User: Which surface of the target does this antibody Fv cover? The target is an MIT domain-containing protein from Lecanorineae, possibly just one domain of it.

Target: MASLIYDSRKEILSEALHKAENAVFFDDRGNYADAIRAYGSSCALLGQVMRTTLKSVDRATVETIRTSYIKRIYELQGSLGPMSPRF

Starting design: VH: EVQLVESGGGLVQPGGSLRLSCAASGFTFSSYRMNWVRQAPGKGLEWVSYISTSSVIIYYADSVKGRFTISRDNAKNSLYLQMNSLRAEDTAVYYCARRPRPSPKKKTPTGLAYWGQGTLVTVSS VL: DIVMTQSPLSLPVTPGEPASISCRSSQSVLYSNGKTFLDWYLQKPGQSPQLLIYLVSNRVSGVPDRFSGSGSGTDFTLKISRVEAEDVGVYYCMQDLNLATFGQGTRLEIK

Modelled complex:
Amino acid sequence: MASLIYDSRKEILSEALHKAENAVFFDDRGNYADAIRAYGSSCALLGQVMRTTLKSVDRATVETIRTSYIKRIYELQGSLGPMSPRF
Amino acid sequence: EVQLVESGGGLVQPGGSLRLSCAASGFTFSSYRMNWVRQAPGKGLEWVSYISTSSVIIYYADSVKGRFTISRDNAKNSLYLQMNSLRAEDTAVYYCARRPRPSPKKKTPTGLAYWGQGTLVTVSS
Amino acid sequence: DIVMTQSPLSLPVTPGEPASISCRSSQSVLYSNGKTFLDWYLQKPGQSPQLLIYLVSNRVSGVPDRFSGSGSGTDFTLKISRVEAEDVGVYYCMQDLNLATFGQGTRLEIK
Repeated sequence: MASLIYDSRKEILSEALHKAENAVFFDDRGNYADAIRAYGSSCALLGQVMRTTLKSVDRATVETIRTSYIKRIYELQGSLGPMSPRF
Repeated sequence: EVQLVESGGGLVQPGGSLRLSCAASGFTFSSYRMNWVRQAPGKGLEWVSYISTSSVIIYYADSVKGRFTISRDNAKNSLYLQMNSLRAEDTAVYYCARRPRPSPKKKTPTGLAYWGQGTLVTVSS
Repeated sequence: DIVMTQSPLSLPVTPGEPASISCRSSQSVLYSNGKTFLDWYLQKPGQSPQLLIYLVSNRVSGVPDRFSGSGSGTDFTLKISRVEAEDVGVYYCMQDLNLATFGQGTRLEIK
């Protein structure tokens, strides 16, 4: 039953990865509105992970990834006008 | 000026390992997704691998899956390809290529506009 | 995998005359946003590949206007209105909708 606790956070990370895959797919193909939404969803899920107890290296890794997605959202929004990030 | 310089090619026996490097300069490396593409002598181009800016999303061609590992070090402006269990059919010139960073406001090419000079890998007994 | 098939594989051309290269994909490379992810590359002798045309018909800056791309769905064409000696090399089409794949190449030669 220890795997149930690990599986719960693993499910959140798996969904964050799925959203990141979609975001990169949309971004590569110029579907910027959907890219922004998918990056934002991934960021929100990574934010949930960061509210858990993590080793400092893992926390730094997740924060770096999340920061890069937020930066990309702002870059794409500057190109799209009034659409705001949703985290 | 955008520059990509591959290195680490050479002669290796079947079953051996080799690590390729691609040194990037003249642009913000961490903002760009990257590809490896190879070309066997006298043959066409074959896409090998893809890596996203943060290394979270990675893809491989079926022909190399499980044997090759793409990685990057954004602090060192470097892209890598670790090649294990090498086979004769892996003999090729290996190129790194920068993927575009598209923008809705600026018409930017969506293809592979920047390539290195390539590094030759020869797998032979 | 999306298979890309080029024809002809060898294309001798007299300077000043037109050239046409066909590329067919095994399935559509059209994305739902209306973009068709079909590129053309030239590899000149002894050089790395260079991007000529992206999204079917868009010339990269610096590519002469004698190069044009067209097509839709699964059928694409690269045309050179008047071949020059500097156009010699191997031309590749590539799809980038799903895990990039290249055509086998068309070798253009002056003759």

Expert: It covers a mostly helical surface. One stretch runs from the target's Ala20 through Val24 and Phe25 to the charged Asp28 and Arg29, then turns through a short loop to Tyr32. Another includes Ile65, Arg72 and Glu75. VH reaches both stretches, while VL sits around Arg29. Numbering is sequential along each chain, not by an antibody scheme. The structures and the changes in binding described here are all computed, not measured.

User: What does VL Y31K do? This CDR-L1 tyrosine packs on the target's Phe25, Arg29 and Asn31, and hydrogen-bonds to Asn31.

Expert: Predicted affinity decreases sharply, and no reliable pose emerges. Lysine probably offers Phe25 a poorer hydrophobic partner while putting a positive charge beside Arg29.

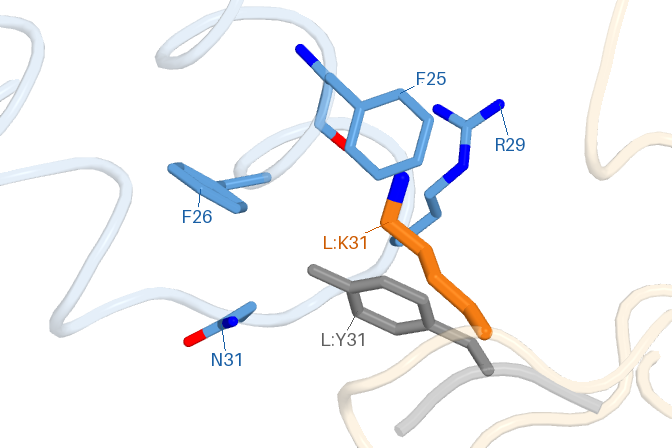
VL Y31K near the target's Phe25, Arg29 and Asn31, with the old side chain gray, the new one orange and target residues blue. The close-ups each come from a single predicted structure, whose polar contacts are dashed; a bond that most other predictions lack is treated as absent in the text.

User: VH Pro102, in CDR-H3, rests on the target's Tyr32 and makes a backbone hydrogen bond with Arg72. What about P102W?

Expert: There is a large decrease in predicted affinity, with the complex left uncertain. Tryptophan may be too bulky for the space by Tyr32 and Arg72.

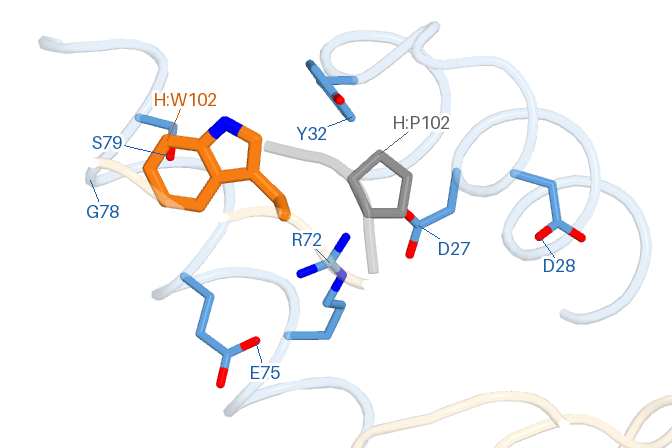
VH P102W with the target's Tyr32, Arg72 and Glu75.

User: VL Phe37, in CDR-L1, lies against the target's Arg29. How does F37E fare?

Expert: Predicted affinity decreases steeply, and the binder has no dependable placement. Glutamate could in principle pair with arginine, but it removes a flat ring that probably supports that side chain, and the target's Asp28 is nearby to repel it.

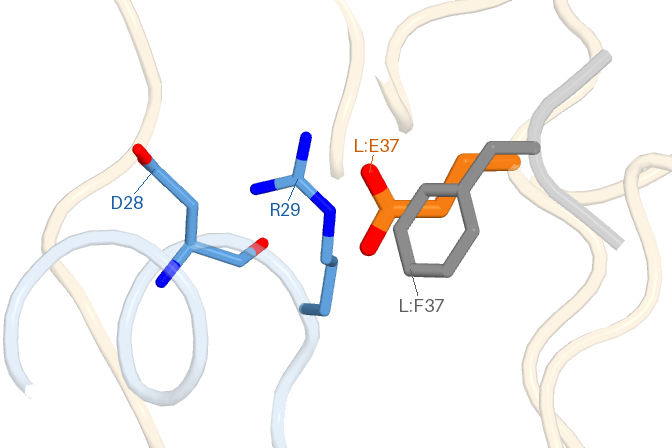
VL F37E beside the target's Asp28 and Arg29.

User: And VH I57V? This CDR-H2 isoleucine packs on the target's Ala20, Glu21 and Val24.

Expert: Predicted affinity increases, making this the best design so far. Valine touches the same residues, so the contacts alone do not explain the gain. It keeps isoleucine's branching next to the backbone with one carbon fewer, which may sit more comfortably against the helix.

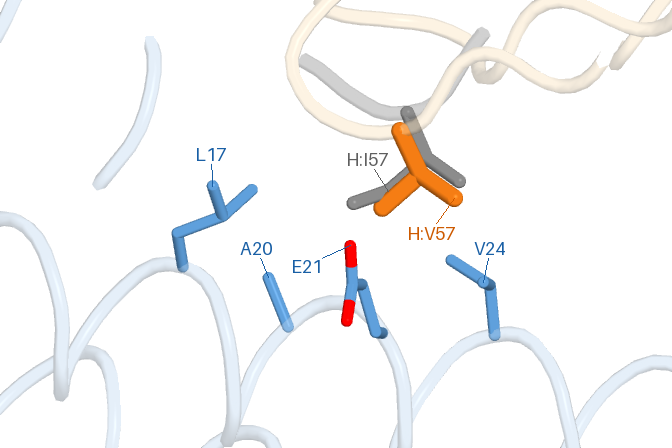
VH I57V against the target's Ala20, Glu21 and Val24.

User: With Val57 carried forward, what happens with VH Y59P? That CDR-H2 tyrosine only grazes the target's Glu21.

Expert: The result is a large decrease in predicted affinity. Proline makes no lasting target contact. VH Pro104 gains packing on Leu76 and VL Asp96 a backbone hydrogen bond with Arg29, but VH Arg33, Val56 and Val57 lose their packing on Asp28, Ile65 and Ala20, respectively. Proline likely distorts the strand supporting CDR-H2.

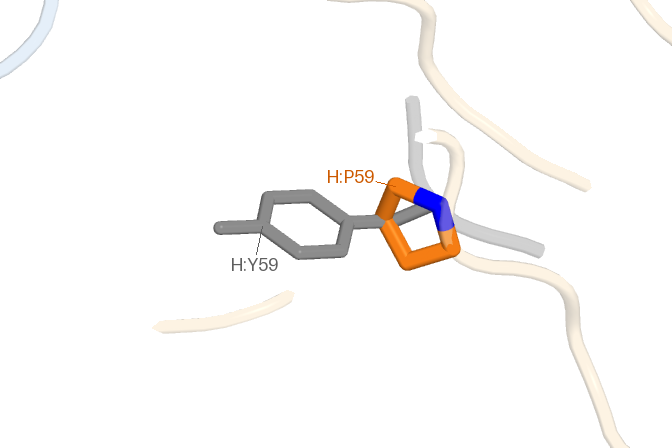
The site of VH Y59P, with no target residue close enough to be drawn.

User: VH Tyr50, also in CDR-H2, hydrogen-bonds to the target's Asp28. What does Y50V give?

Expert: Predicted affinity decreases greatly. Valine has no persistent contact with the target, and VH Arg33 loses a salt bridge to Asp27, although VL Asp96 picks up a backbone hydrogen bond with Arg29. Tyrosine's reach and hydroxyl probably help hold this acidic patch in place.

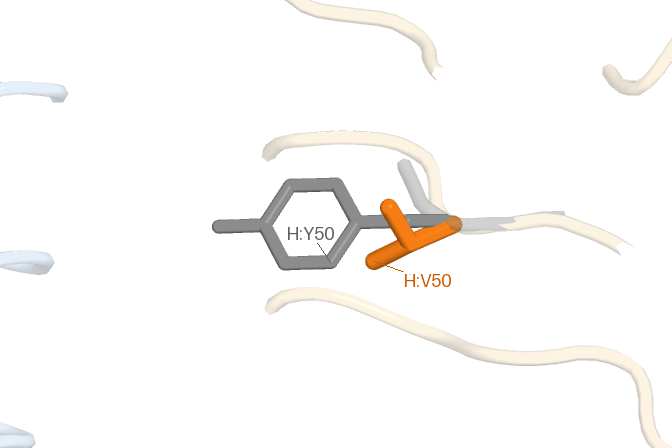
The site of VH Y50V, with no target residue near enough to show.

User: What about VL N33D? The CDR-L1 asparagine hydrogen-bonds to the backbone of the target's Arg29.

Expert: Despite the similar shape, predicted affinity decreases sharply, and the pose is unreliable. Asparagine can donate a hydrogen bond to a backbone carbonyl. Aspartate cannot, and would likely repel that oxygen.

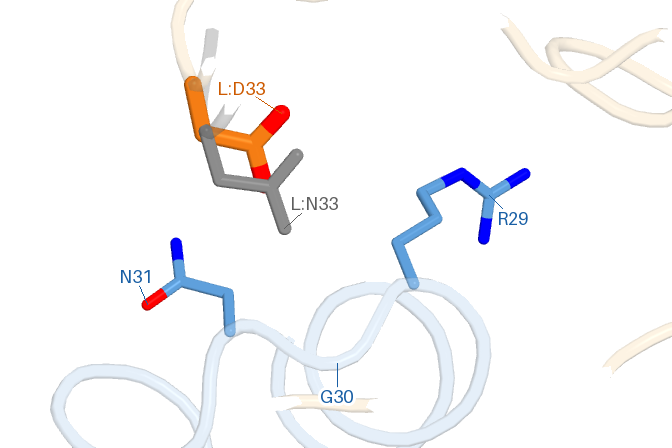
VL N33D next to the target's Arg29, Gly30 and Asn31.

User: VL Lys35, in the same loop, just brushes the target's Arg29 and Gly30. How does K35D do?

Expert: It brings a steep decrease in predicted affinity and no trustworthy pose. Such light contacts do not account for that, though reversing the charge may unsettle CDR-L1.

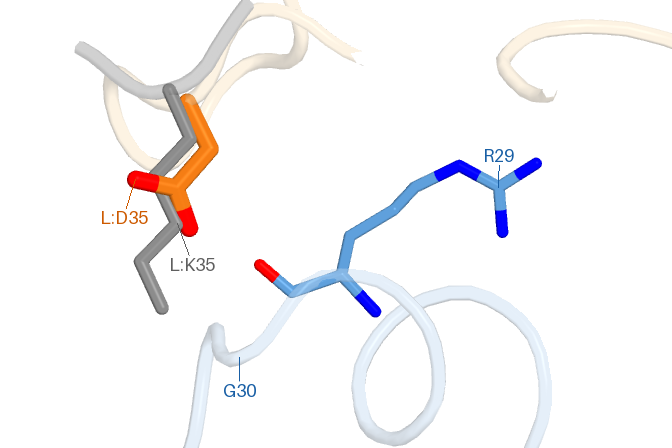
VL K35D near the target's Arg29 and Gly30.

User: Back at VL Phe37, which packs on the target's Arg29, what does F37I do?

Expert: Predicted affinity decreases by a wide margin, with no convincing binding geometry. Isoleucine is hydrophobic but lacks a flat aromatic face, which suggests that being nonpolar is not enough here.

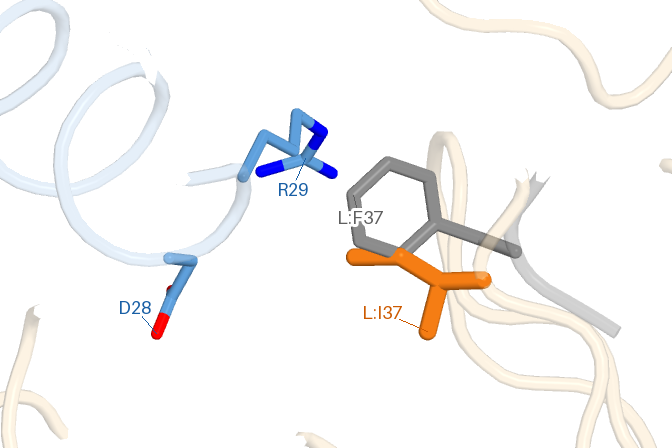
VL F37I with the target's Asp28 and Arg29.

User: VH Arg99, in CDR-H3, forms a salt bridge with the target's Asp28. And R99Y?

Expert: A large decrease in predicted affinity follows, and the binder's position is uncertain. Tyrosine cannot supply the positive charge, so Asp28 probably loses an important partner.

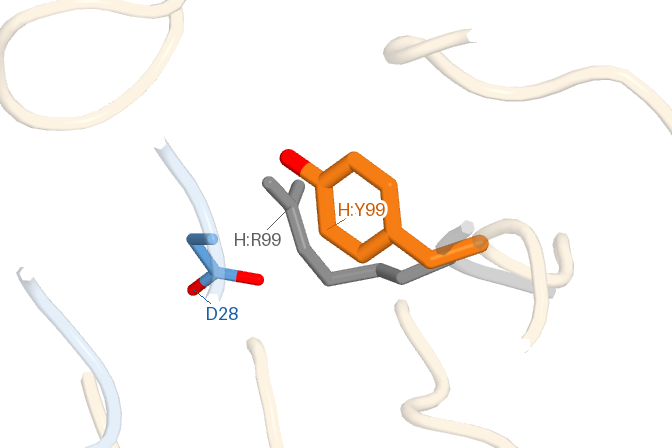
VH R99Y beside the target's Asp28.

User: How about VL F37V, again replacing the ring against the target's Arg29?

Expert: Predicted affinity again decreases heavily, without a settled pose. Glutamate, isoleucine and valine all fare similarly, pointing to a need for the ring's size and shape.

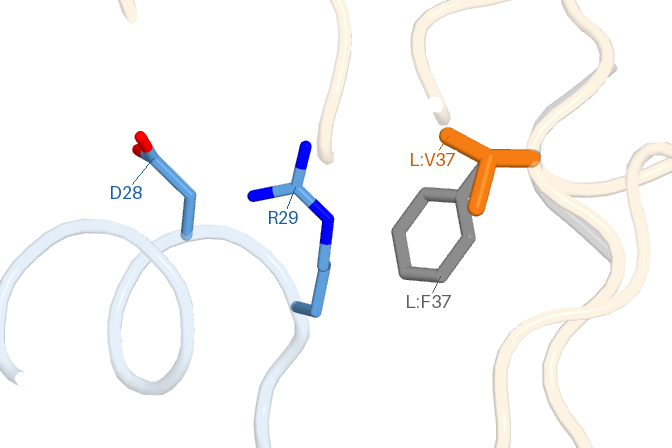
VL F37V near the target's Asp28 and Arg29.

User: VH Arg33, in CDR-H1, forms salt bridges with the target's Asp27 and Asp28 and packs on Asp28, but also lies near the like-charged Arg72. What does R33L do?

Expert: Predicted affinity decreases sharply, and no credible pose is found. Any relief from repulsion by Arg72 seems outweighed by losing the salt bridges.

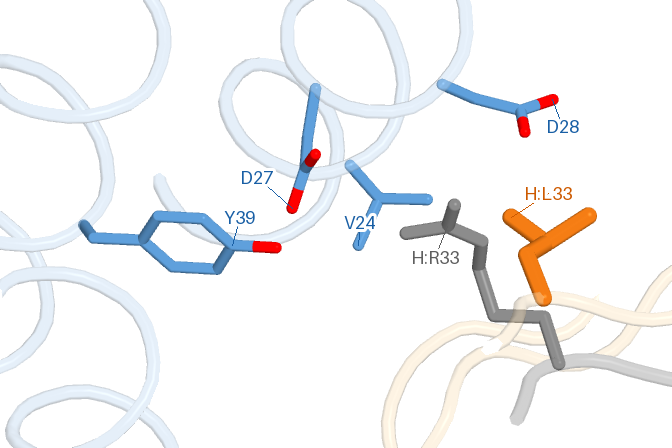
VH R33L with the target's Val24, Asp27 and Asp28.

User: And VH R33Y, replacing that same partner of the aspartates?

Expert: Here too the decrease in predicted affinity is large and the complex poorly defined. Tyrosine can donate a hydrogen bond, but like leucine it is neutral. The acidic patch appears to need a positive charge.

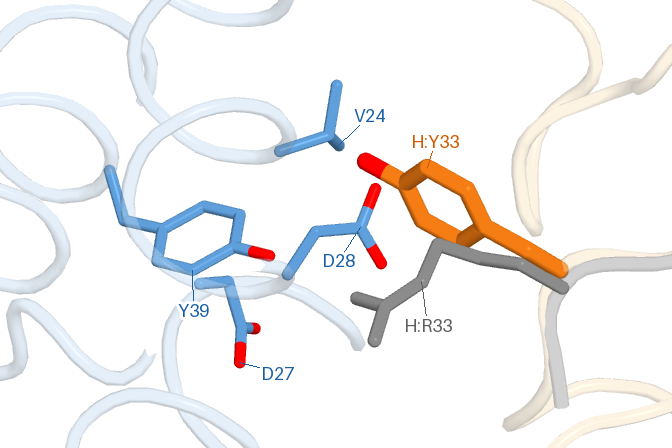
VH R33Y with the target's Asp27, Asp28 and Tyr39.

User: VL Tyr31 still packs on the target's Phe25, Arg29 and Asn31 and hydrogen-bonds to Asn31. What comes of Y31H?

Expert: Predicted affinity decreases greatly, leaving the pose in doubt. Histidine keeps a ring, but a more polar one that may pack poorly on Phe25.

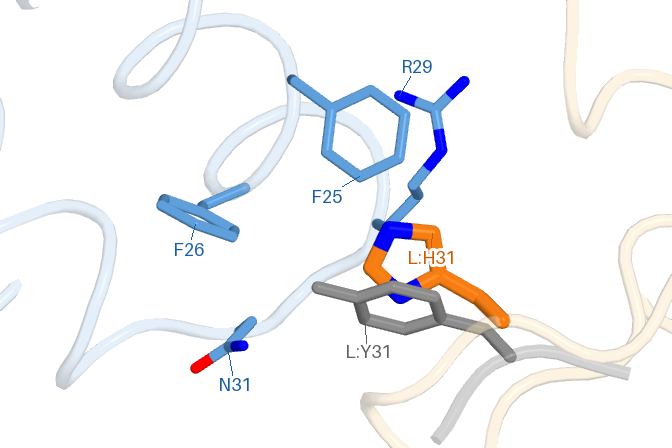
VL Y31H facing the target's Phe25, Arg29 and Asn31.

User: What about VL Y31T, against those same residues?

Expert: It gives a steep decrease in predicted affinity and no reliable placement. Threonine keeps a hydroxyl but is probably too short and polar to cover Phe25 and the stem of Arg29.

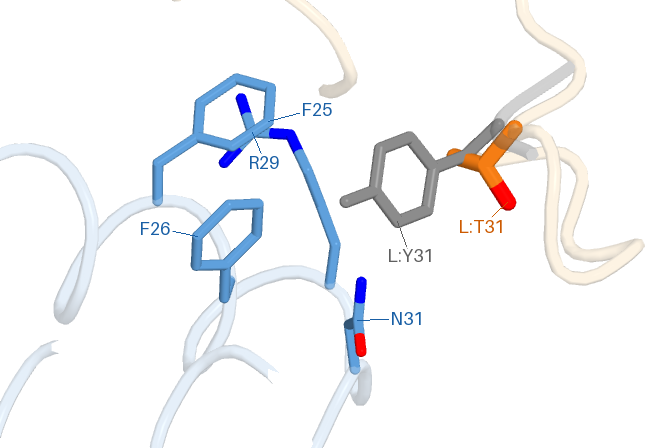
VL Y31T by the target's Phe25, Arg29 and Asn31.

User: What does VH P102D do? The proline packs on the target's Tyr32 and has that backbone hydrogen bond with Arg72.

Expert: Predicted affinity increases, and this becomes the best design so far. Aspartate keeps the backbone bond with Arg72 and hydrogen-bonds to Tyr32. Elsewhere, VH Lys107 gains a hydrogen bond to Tyr32, VH Pro104 packs on Leu76, and VH Tyr50 packs on Asp28. A small polar side chain probably fits where tryptophan does not, and its negative charge may suit the neighborhood of Arg72.

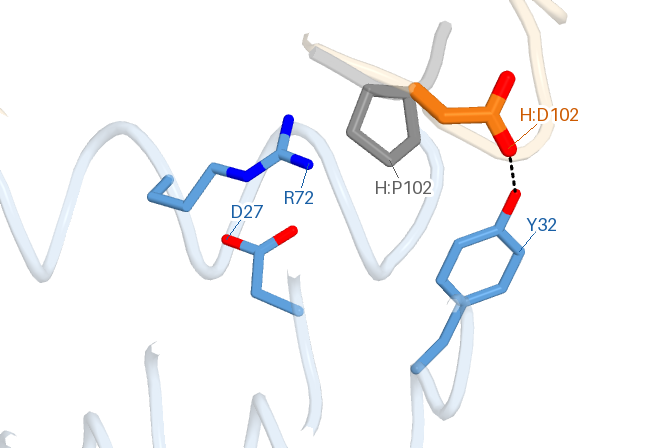
VH P102D with the target's Asp27, Tyr32 and Arg72.

User: Keeping VH Val57 and Asp102, how does VL Y31L fare? It replaces the tyrosine that packs on the target's Phe25, Arg29 and Asn31 and hydrogen-bonds to Asn31.

Expert: An increase in predicted affinity makes it the best design so far. Leucine packs on Phe25 and Arg29 and lets go of Asn31. VH Arg33 gains packing on Asp27 and VH Asp102 on Tyr32, while VL Leu97 loses its backbone hydrogen bond with Arg29 and VH Arg99 comes near that like charge. Set beside lysine, histidine and threonine, leucine suggests that hydrophobic packing matters more here than the bond to Asn31.

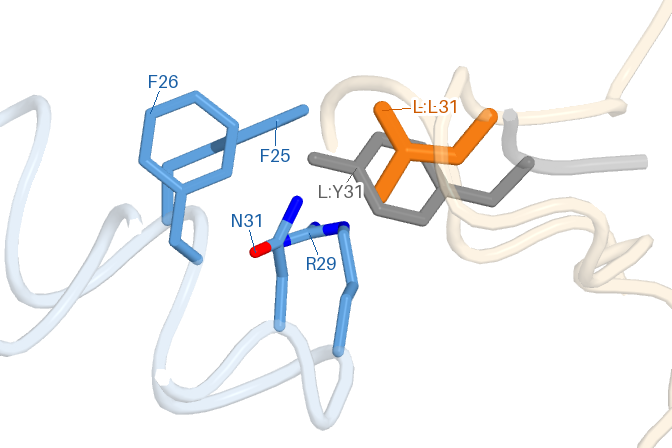
VL Y31L against the target's Phe25, Arg29 and Asn31.

User: With that leucine carried forward, what about VH V57L? The valine packs on the target's Ala20, Glu21 and Val24.

Expert: Predicted affinity decreases sharply, and no dependable pose remains. Leucine branches farther from the backbone than valine or isoleucine, so it may crowd the helix.

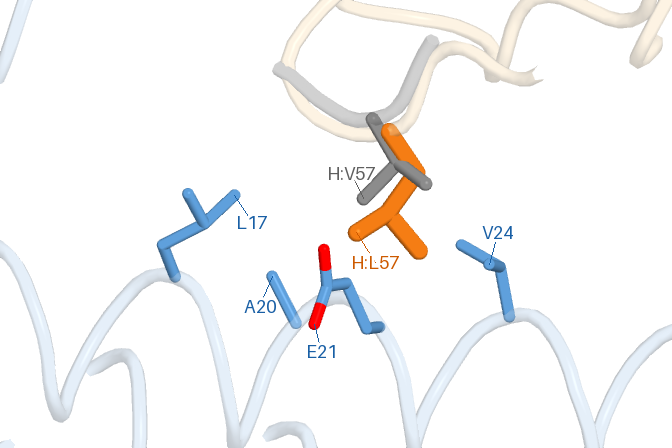
VH V57L near the target's Ala20, Glu21 and Val24.

User: Which design is best overall?

Expert: The one combining VH I57V, VH P102D and VL Y31L. Its predicted affinity increases greatly over the start, and its interface is modelled with confidence.

Final design: VH: EVQLVESGGGLVQPGGSLRLSCAASGFTFSSYRMNWVRQAPGKGLEWVSYISTSSVVIYYADSVKGRFTISRDNAKNSLYLQMNSLRAEDTAVYYCARRPRDSPKKKTPTGLAYWGQGTLVTVSS VL: DIVMTQSPLSLPVTPGEPASISCRSSQSVLLSNGKTFLDWYLQKPGQSPQLLIYLVSNRVSGVPDRFSGSGSGTDFTLKISRVEAEDVGVYYCMQDLNLATFGQGTRLEIK

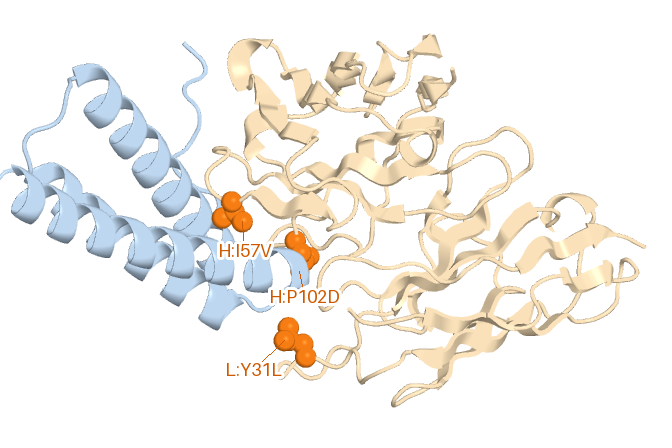
The whole final complex, with the target pale blue, the binder pale orange and the side chains that differ from the start as orange spheres.

User: What does this target want from a binder?

Expert: The predictions favor positive charge and hydrogen bond donors at the target's Asp27 and Asp28, supplied by VH Arg33, Arg99 and Tyr50. Around the target's Arg29, they favor an aromatic ring at VL 37, a neutral donor at VL 33, and a hydrophobic leucine at VL 31 that also covers Phe25. The helix face at Ala20, Glu21 and Val24 suits a compact valine at VH 57, while Tyr32 and Arg72 suit a small polar aspartate at VH 102.

They disfavor neutral replacements for those arginines, valine at VH 50, tryptophan at VH 102, leucine at VH 57 and proline at VH 59. In VL, they argue against lysine, histidine or threonine at position 31, and against acids at 33, 35 or 37, even with the target's Arg29 close by.